The surface this nanobody covers, on an archaeal PUA domain-containing protein, is made of helices beside a short stretch of strand and a few loops. It mixes exposed hydrophobic side chains with acidic ones.

Target sequence: MSSLSKLEEPSPIDQRMLVALVRMQFGEPFGAWLESSIDTMKVERSMKTGKIKYLHGSNGIFLVLRPTDGFFTLTIDAAILLNELEANAMENGITILTEVASFIKDGRNVFAKHVVNPNPGIQPLQELYVCDEERNVLAVGKAIISGTEMATLSRGVAVKTRHGIDA

Starting nanobody: QVQLVESGGGLVQPRGSLRLSCAASGFTIRYYNMSWYRQAPGKEREMVSTISSDGSTTNYSDSVKGRFTISRDNAKNTVYLHMNSLKPEDTAVYYCNAQGRPDLPWGQGTQVTVSS

Here is the predicted structure of the unmutated complex.
Amino acid sequence: MSSLSKLEEPSPIDQRMLVALVRMQFGEPFGAWLESSIDTMKVERSMKTGKIKYLHGSNGIFLVLRPTDGFFTLTIDAAILLNELEANAMENGITILTEVASFIKDGRNVFAKHVVNPNPGIQPLQELYVCDEERNVLAVGKAIISGTEMATLSRGVAVKTRHGIDA
Amino acid sequence: QVQLVESGGGLVQPRGSLRLSCAASGFTIRYYNMSWYRQAPGKEREMVSTISSDGSTTNYSDSVKGRFTISRDNAKNTVYLHMNSLKPEDTAVYYCNAQGRPDLPWGQGTQVTVSS
């Protein structure tokens, strides 16, 4: 089987599962978008487990599904779309001071002192996109501390960056 | 329902100029890096230029550097390619794209023809 044939159409059951998981983890705007768009996407399965590992858009990998717990990690492409869908209410992202944006684009971790007005609903281990003050996506990663802690702590890592847009 | 519509192409003399437009509908370009590509007959589609979402960073292929300028107007939801000093080898169909948007088909493109 060639590398080009490893991508497959998601079955109706796969589609319902992926939409439900996205809706549960990231909320209704992203879930609704995926429900309307899933028929344009392809899936790639892990050779080890046979489970879906990647959801592909037209330009490559869009979302990564972790085999151990069923949570997604964001690519930069997915983060940009989610940020657009959350233009009115940022639920799955944080804003940082623009003065440190270049470090975050390069993949450096986000410190609590640089976080601006974090959503108090953010939970530790939550997958997040990171924006500057103009809502430009800089990176993706996971929260180390809660949104409440980000607002009150003067030091320490708030988000462990997985990938910066320039890295 | 999302789409990009390219326009502004035409027949032009060597060393002439053209300004291409790319209008987006169904989504806002403000969050996306935008790109121009071109495809000559019998060739693969190739990148021409990119511009970051905030407009602060631009890149150009070596073949167009110094002659083409990409710009964006987020309020009008439009990207431009200003082409100067056109050469016959610039003849192609030009397309724009929003980097990483997974549900966006390629548009019809706009034909640029530089007479030999």

The structures and outcomes here are all computed, with no affinity measurement behind them. Numbering is sequential along each chain, with no antibody scheme.

At the start, the binder's CDR1 gathers around the target's Glu84 through Thr28, Tyr31 and Tyr32. Ser53 in CDR2 hydrogen-bonds to target Asn136. In CDR3, Arg101 forms a salt bridge with Glu84, while Pro102 and Asp103 lie against target Trp33. Each variant is made from, and compared with, the best design so far, which I call the template.

Y31H is predicted to impair binding. The binder's Tyr31 rests against target Glu84, whereas histidine turns to Asn136, packing and hydrogen-bonding there, and the binder's Ser53 loses its own bond to that residue. The swap seems to trade one hydrogen bond for another while giving up the cover on Glu84.

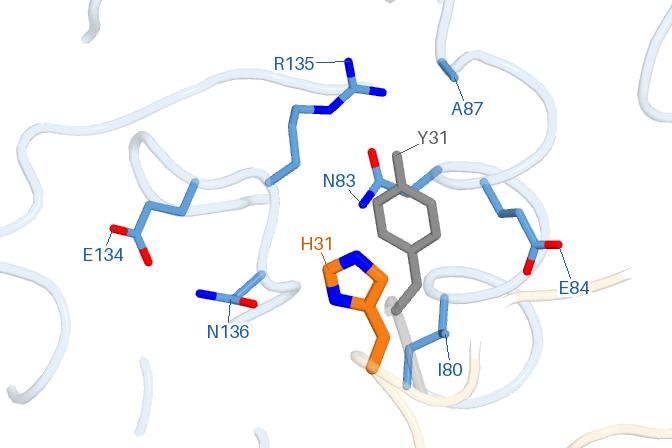
Y31H near target Glu84 and Asn136, with the old side chain gray, the new one orange and target residues blue. Dashes in these pictures mark polar contacts in a single prediction; the text counts only contacts that most of the models share.

S53D/G100D is predicted to be severely damaging, and the model cannot place the binder reliably. Ser53 had bonded to target Asn136, and Gly100 in CDR3 had only grazed target Asn59, Phe62 and Asp77. A carboxylate next to Asp77 could be repelled, though either swap might be responsible.

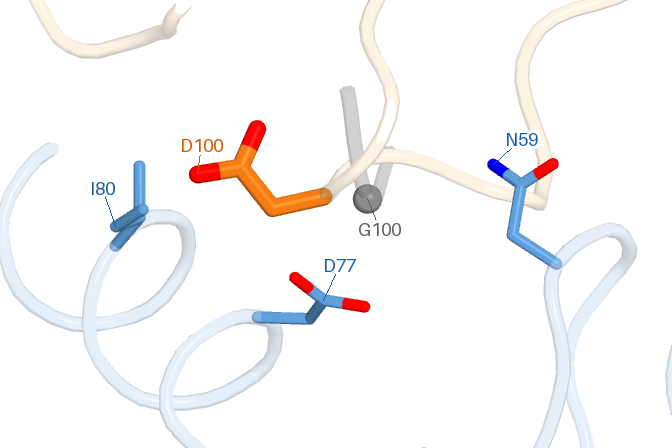
G100D overlaid on the template's pose, near target Asn59, Asp77 and Ile80.

With T28Y, the prediction is impaired binding. Threonine both packs on target Glu84 and bonds to it through the backbone. Tyrosine keeps only the backbone bond, and the binder sits differently, so the ring may be too bulky for this spot.

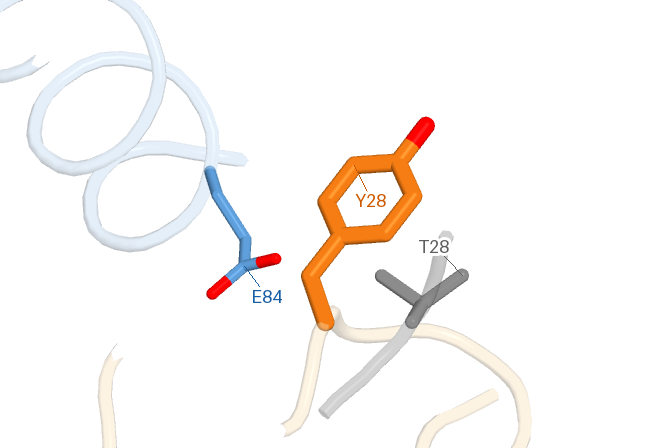
T28Y beside target Glu84.

Y31W is predicted to impair binding badly. Tyrosine's packing on target Glu84 gives way to a complex with no dependable arrangement. Since both a smaller and a larger ring fare worse, I suspect tyrosine's particular shape suits this position.

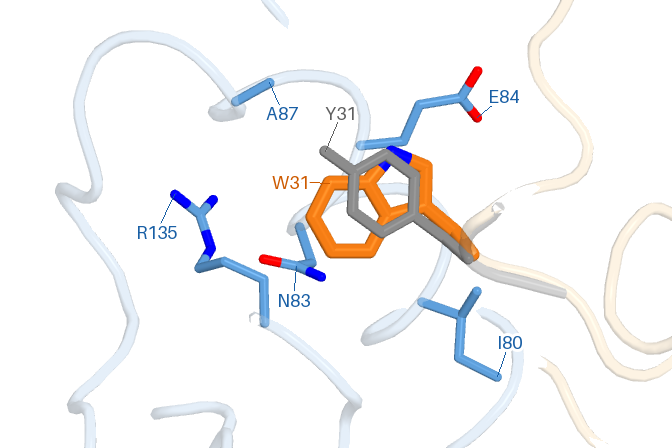
Y31W overlaid on the template's pose, near target Ile80, Asn83 and Glu84.

The CDR3 pair R101L/L104F is predicted to be very damaging, leaving the docking uncertain. Leucine cannot reproduce the salt bridge from Arg101 to target Glu84, while Leu104 had only brushed target Ser58. Losing the charge pair is the natural suspect, but the swaps are not separated.

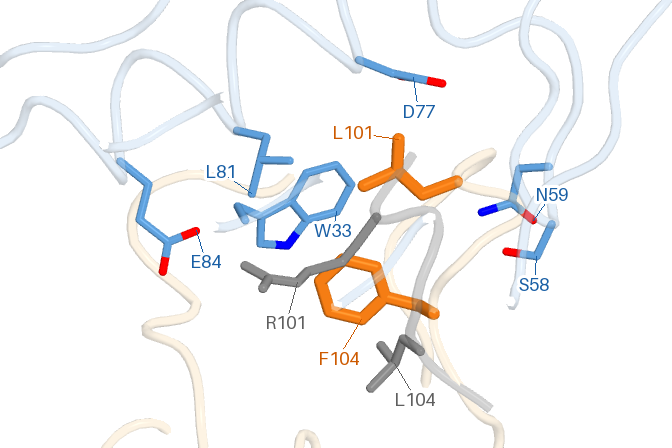
R101L/L104F overlaid on the template's pose, near target Trp33, Ser58 and Glu84.

For D103S, binding is predicted to be strongly impaired. The binder's Asp103 lies against target Trp33 and hydrogen-bonds to it, and with serine no trustworthy complex emerges. Serine is polar too, but probably lacks the reach and accepting strength of a carboxylate.

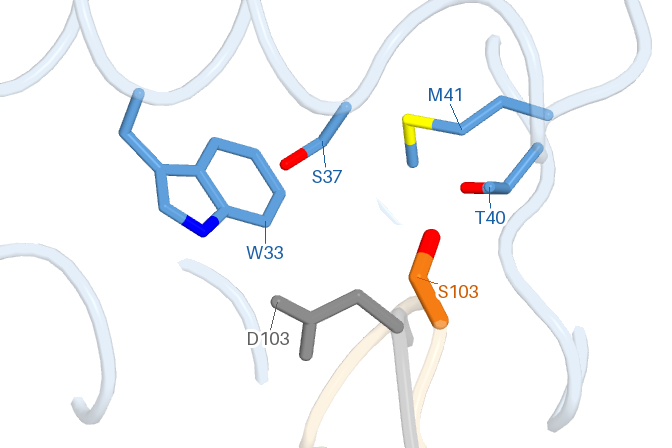
D103S overlaid on the template's pose, near target Trp33, Ser37 and Thr40.

T28N/G100A is predicted to improve binding, and it becomes the template. Asn28 keeps the backbone bond to target Glu84 but loses threonine's packing. Where glycine made scant contact, the methyl of Ala100 sits against target Asp77 and Ile80. Elsewhere, binder Tyr31 reaches target Asn83, Tyr32 reaches Leu81, and Gln99 gains a backbone hydrogen bond to Asn59. Filling a small gap with alanine is a plausible explanation, although neither swap is tested alone.

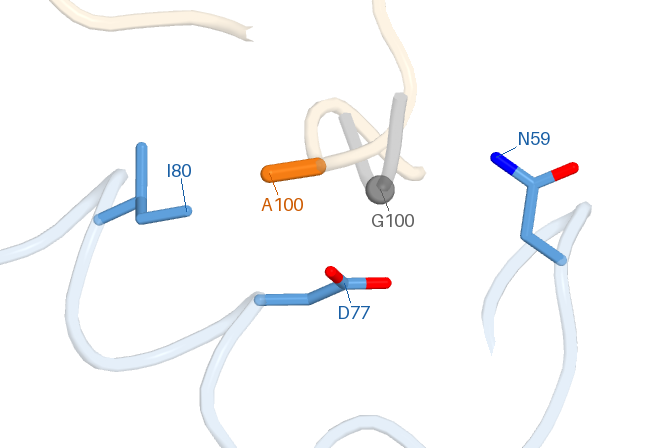
G100A among target Asn59, Asp77 and Ile80.

Y31F/Y32F is predicted to be highly damaging. Removing both hydroxyls costs the bond from Tyr32 to target Glu84, and the binder shifts. Both rings leave Glu84: Phe31 lies on target Asp77, Ile80 and Leu81 with a backbone bond to Trp33, and Phe32 lies on Trp33 and Leu81. This hydrophobic contact apparently cannot make up for the lost grip on the glutamate.

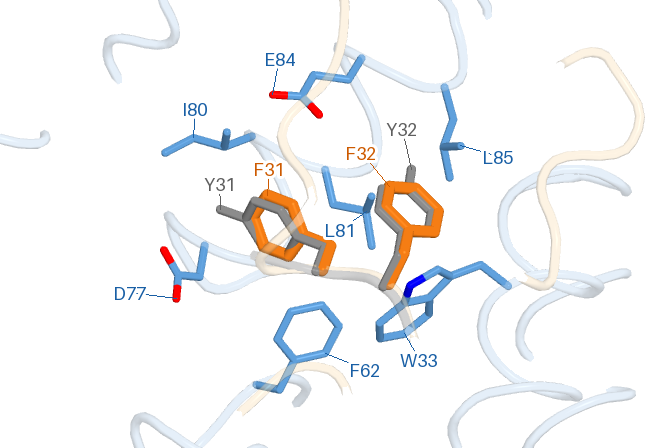
Y31F/Y32F near target Trp33, Ile80, Leu81 and Glu84, with the old binder overlaid on the new pose.

Y32R/P102T is predicted to impair binding heavily, and the binder finds no convincing position. Tyr32 had touched target Ile80, Leu81 and Glu84, while Pro102 had nestled among target Trp33, Met41, Gly57 and Phe62. Two well-connected residues change together, so this variant cannot say which matters.

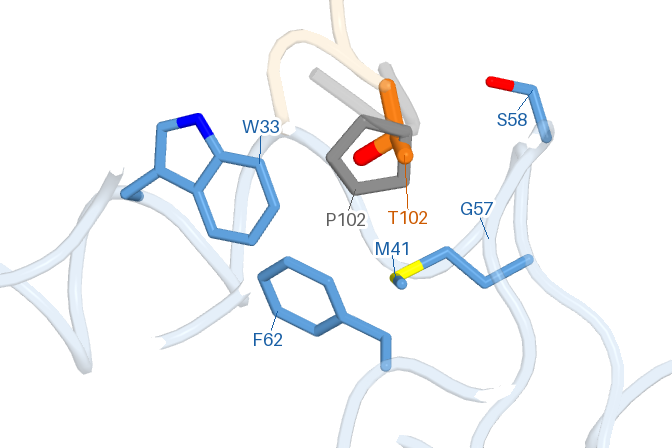
P102T among target Trp33, Met41, Gly57 and Phe62.

Y32R alone is predicted to be advantageous and is carried forward as the template. Tyrosine's packing and neutral hydrogen bond are replaced by a salt bridge to target Glu84, which now pairs with two binder arginines. Binder Gln99 picks up packing on Ile80 but loses its bond to Asn59, and Tyr31 leaves Asn83. Charge pairing seems to outweigh the lost aromatic contact, and the previous result now points to P102T as the harmful swap.

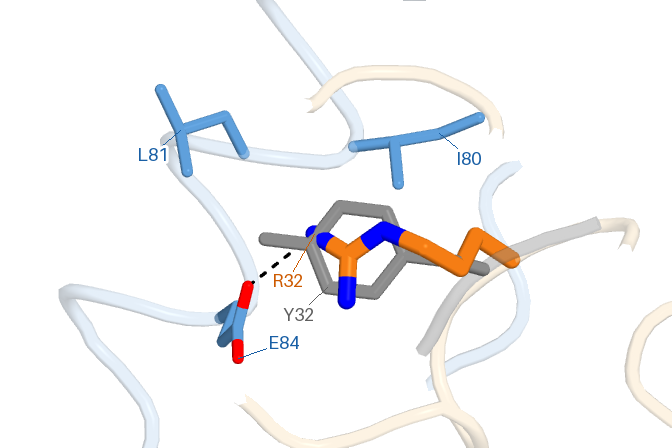
Y32R beside target Ile80, Leu81 and Glu84.

R101Y is predicted to be very damaging, with no reliable docking. In this template, Arg101 packs on target Leu81 as well as pairing with Glu84. Tyrosine could offer packing but no charge, which suggests that Arg32 cannot stand in for this second arginine.

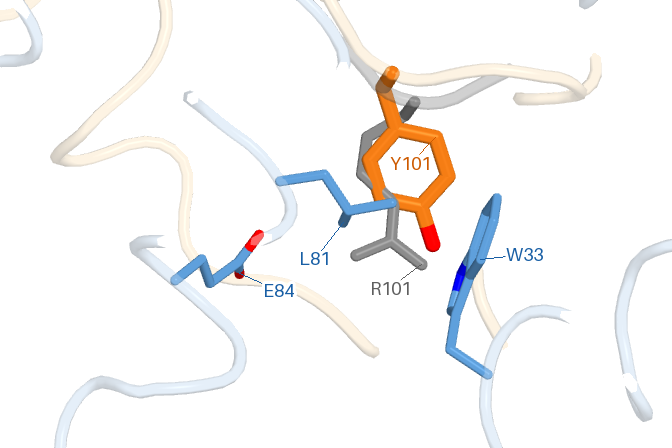
R101Y overlaid on the template's pose, near target Trp33, Leu81 and Glu84.

A100N/R101E is predicted to impair binding severely. The binder repositions, with Asn100 on target Ile61 and Thr75 instead of Asp77 and Ile80. Glu101 abandons Leu81 and Glu84 for a salt bridge with target Lys53, plus packing and a hydrogen bond on Tyr54. Repulsion from Glu84 could drive the move, and crowding at position 100 may contribute.

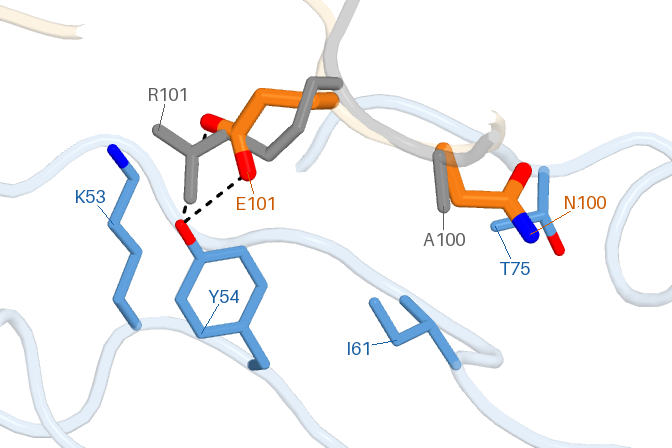
A100N/R101E near target Lys53, Tyr54, Ile61 and Thr75, with the old binder overlaid on the new pose.

For L104G, the prediction is again heavily impaired binding, with the placement unresolved. The binder's Leu104 has no persistent target contact, so contacts do not explain this. Glycine may simply make CDR3 too floppy.

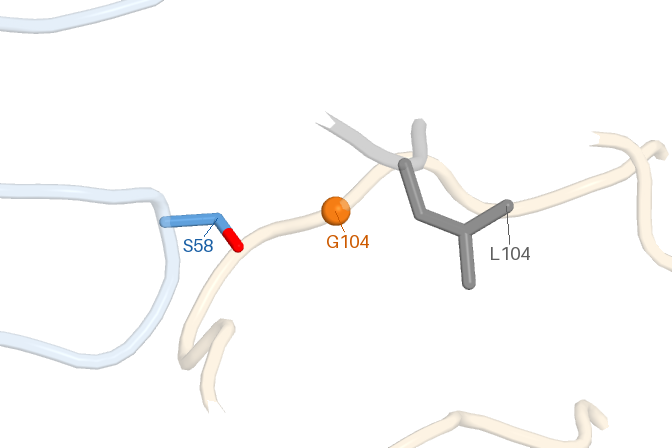
L104G overlaid on the template's pose, near target Ser58.

D103V is predicted to be severely damaging and yields no credible complex. Valine might still lie against target Trp33, but its side chain cannot accept aspartate's hydrogen bond. Together with the serine result, this suggests that the carboxylate itself matters.

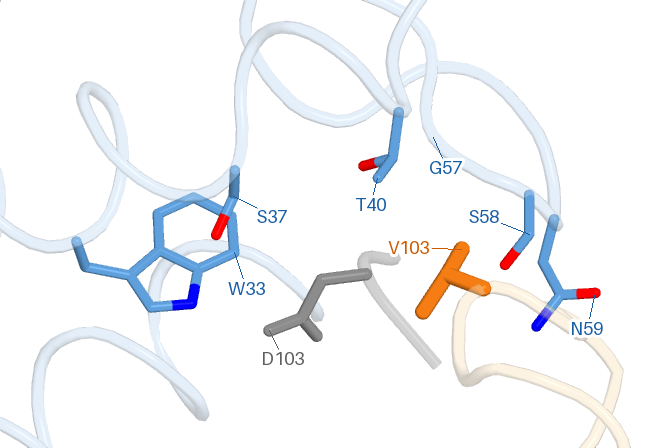
D103V overlaid on the template's pose, near target Trp33, Ser37 and Ser58.

The double swap P102Y/L104I is predicted to impair binding greatly, and the docking becomes uncertain. It puts a large ring where proline fits against target Trp33, Met41, Gly57 and Phe62. It also adds a beta-branched residue at the noncontacting position 104, which could alter the loop's shape.

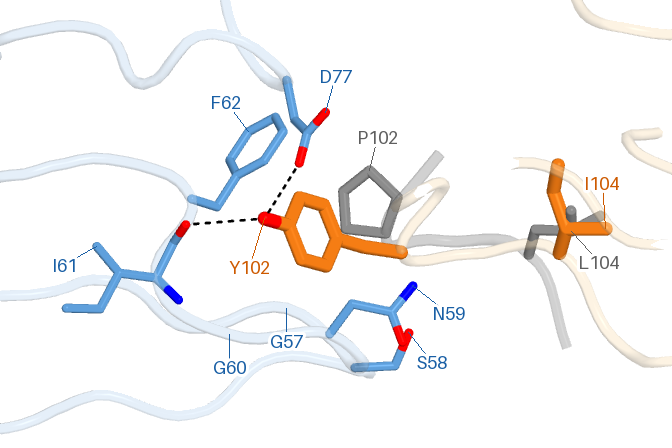
P102Y/L104I near target Gly57, Ser58, Asn59 and Phe62.

Back in CDR1, R30N is predicted to be strongly damaging. The binder's Arg30 hydrogen-bonds to the backbone of target Glu134, and asparagine, presumably too short, makes no lasting contact. Binder Asn28 also loses its bond to Glu84. Pro102 gains a backbone bond with target Ser58, which apparently does not compensate.

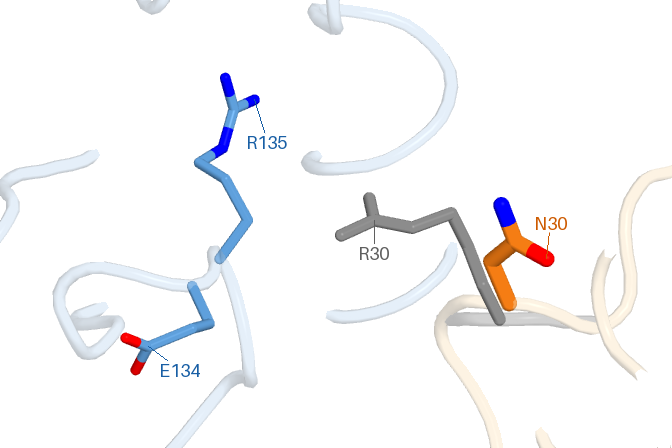
R30N beside target Glu134 and Arg135.

P102Y by itself is predicted to impair binding sharply, with no dependable placement, so it does not need L104I to do harm. Proline is compact and stiffens the backbone, which likely suits the patch around target Trp33 and Phe62. Neither tyrosine nor threonine offers that combination.

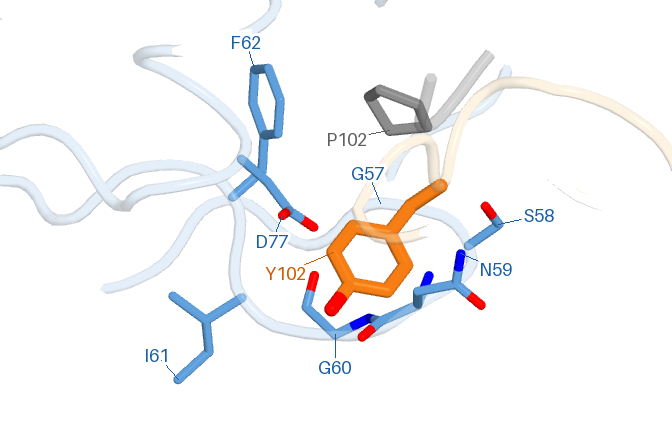
P102Y overlaid on the template's pose, near target Gly57, Ser58 and Phe62.

R32Q is predicted to be highly damaging. The salt bridge to target Glu84 disappears, and glutamine only skims Ile80 and Glu84. Binder Gln99 regains its bond to Asn59 but loses its packing on Ile80. Glutamine seems to supply neither arginine's charge nor tyrosine's broad contact.

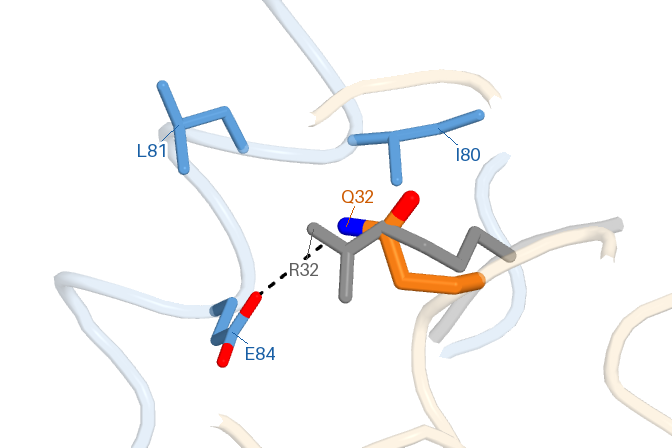
R32Q beside target Ile80, Leu81 and Glu84.

The best design overall is T28N/Y32R/G100A. It is predicted to bind far better than the starting nanobody, and its interface is modelled with confidence.

Final sequence: QVQLVESGGGLVQPRGSLRLSCAASGFNIRYRNMSWYRQAPGKEREMVSTISSDGSTTNYSDSVKGRFTISRDNAKNTVYLHMNSLKPEDTAVYYCNAQARPDLPWGQGTQVTVSS

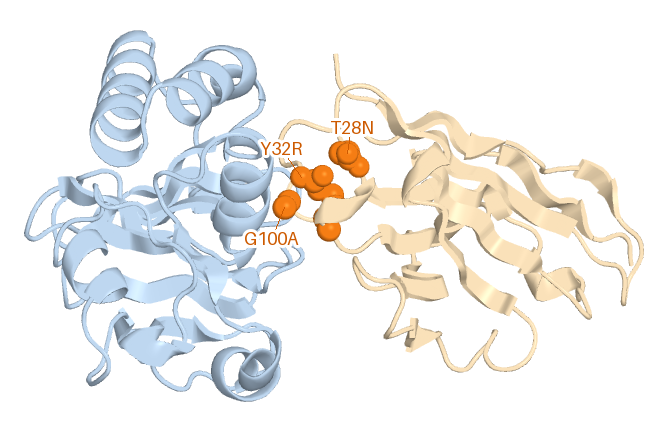
The final complex, with the target pale blue, the binder pale orange and side chains that differ from the start as orange spheres.

The predictions favor a binder that surrounds target Glu84, with Arg32 and Arg101 supplying salt bridges, Tyr31 packing against it and residue 28 bonding through its backbone. Beside target Asp77 and Ile80, they favor a small alanine at 100, seen only together with Asn28, and Gln99, which bonds to the aspartate and packs on the isoleucine. The hydrophobic patch around target Trp33 appears to want compact, rigid Pro102, with the carboxylate of Asp103 bonding to the tryptophan. At the edge, the long Arg30 reaches the backbone of target Glu134, and Ser53 bonds to Asn136.

The predictions argue against removing either positive charge at Glu84, shortening Arg30, putting a bulky ring at 28, or replacing Tyr31, Pro102 or Asp103. Acidic swaps facing Asp77 or Glu84 also look unfavorable, though they appear only in pairs of swaps. Leu104 is best kept too, since it may support CDR3 without holding the target itself.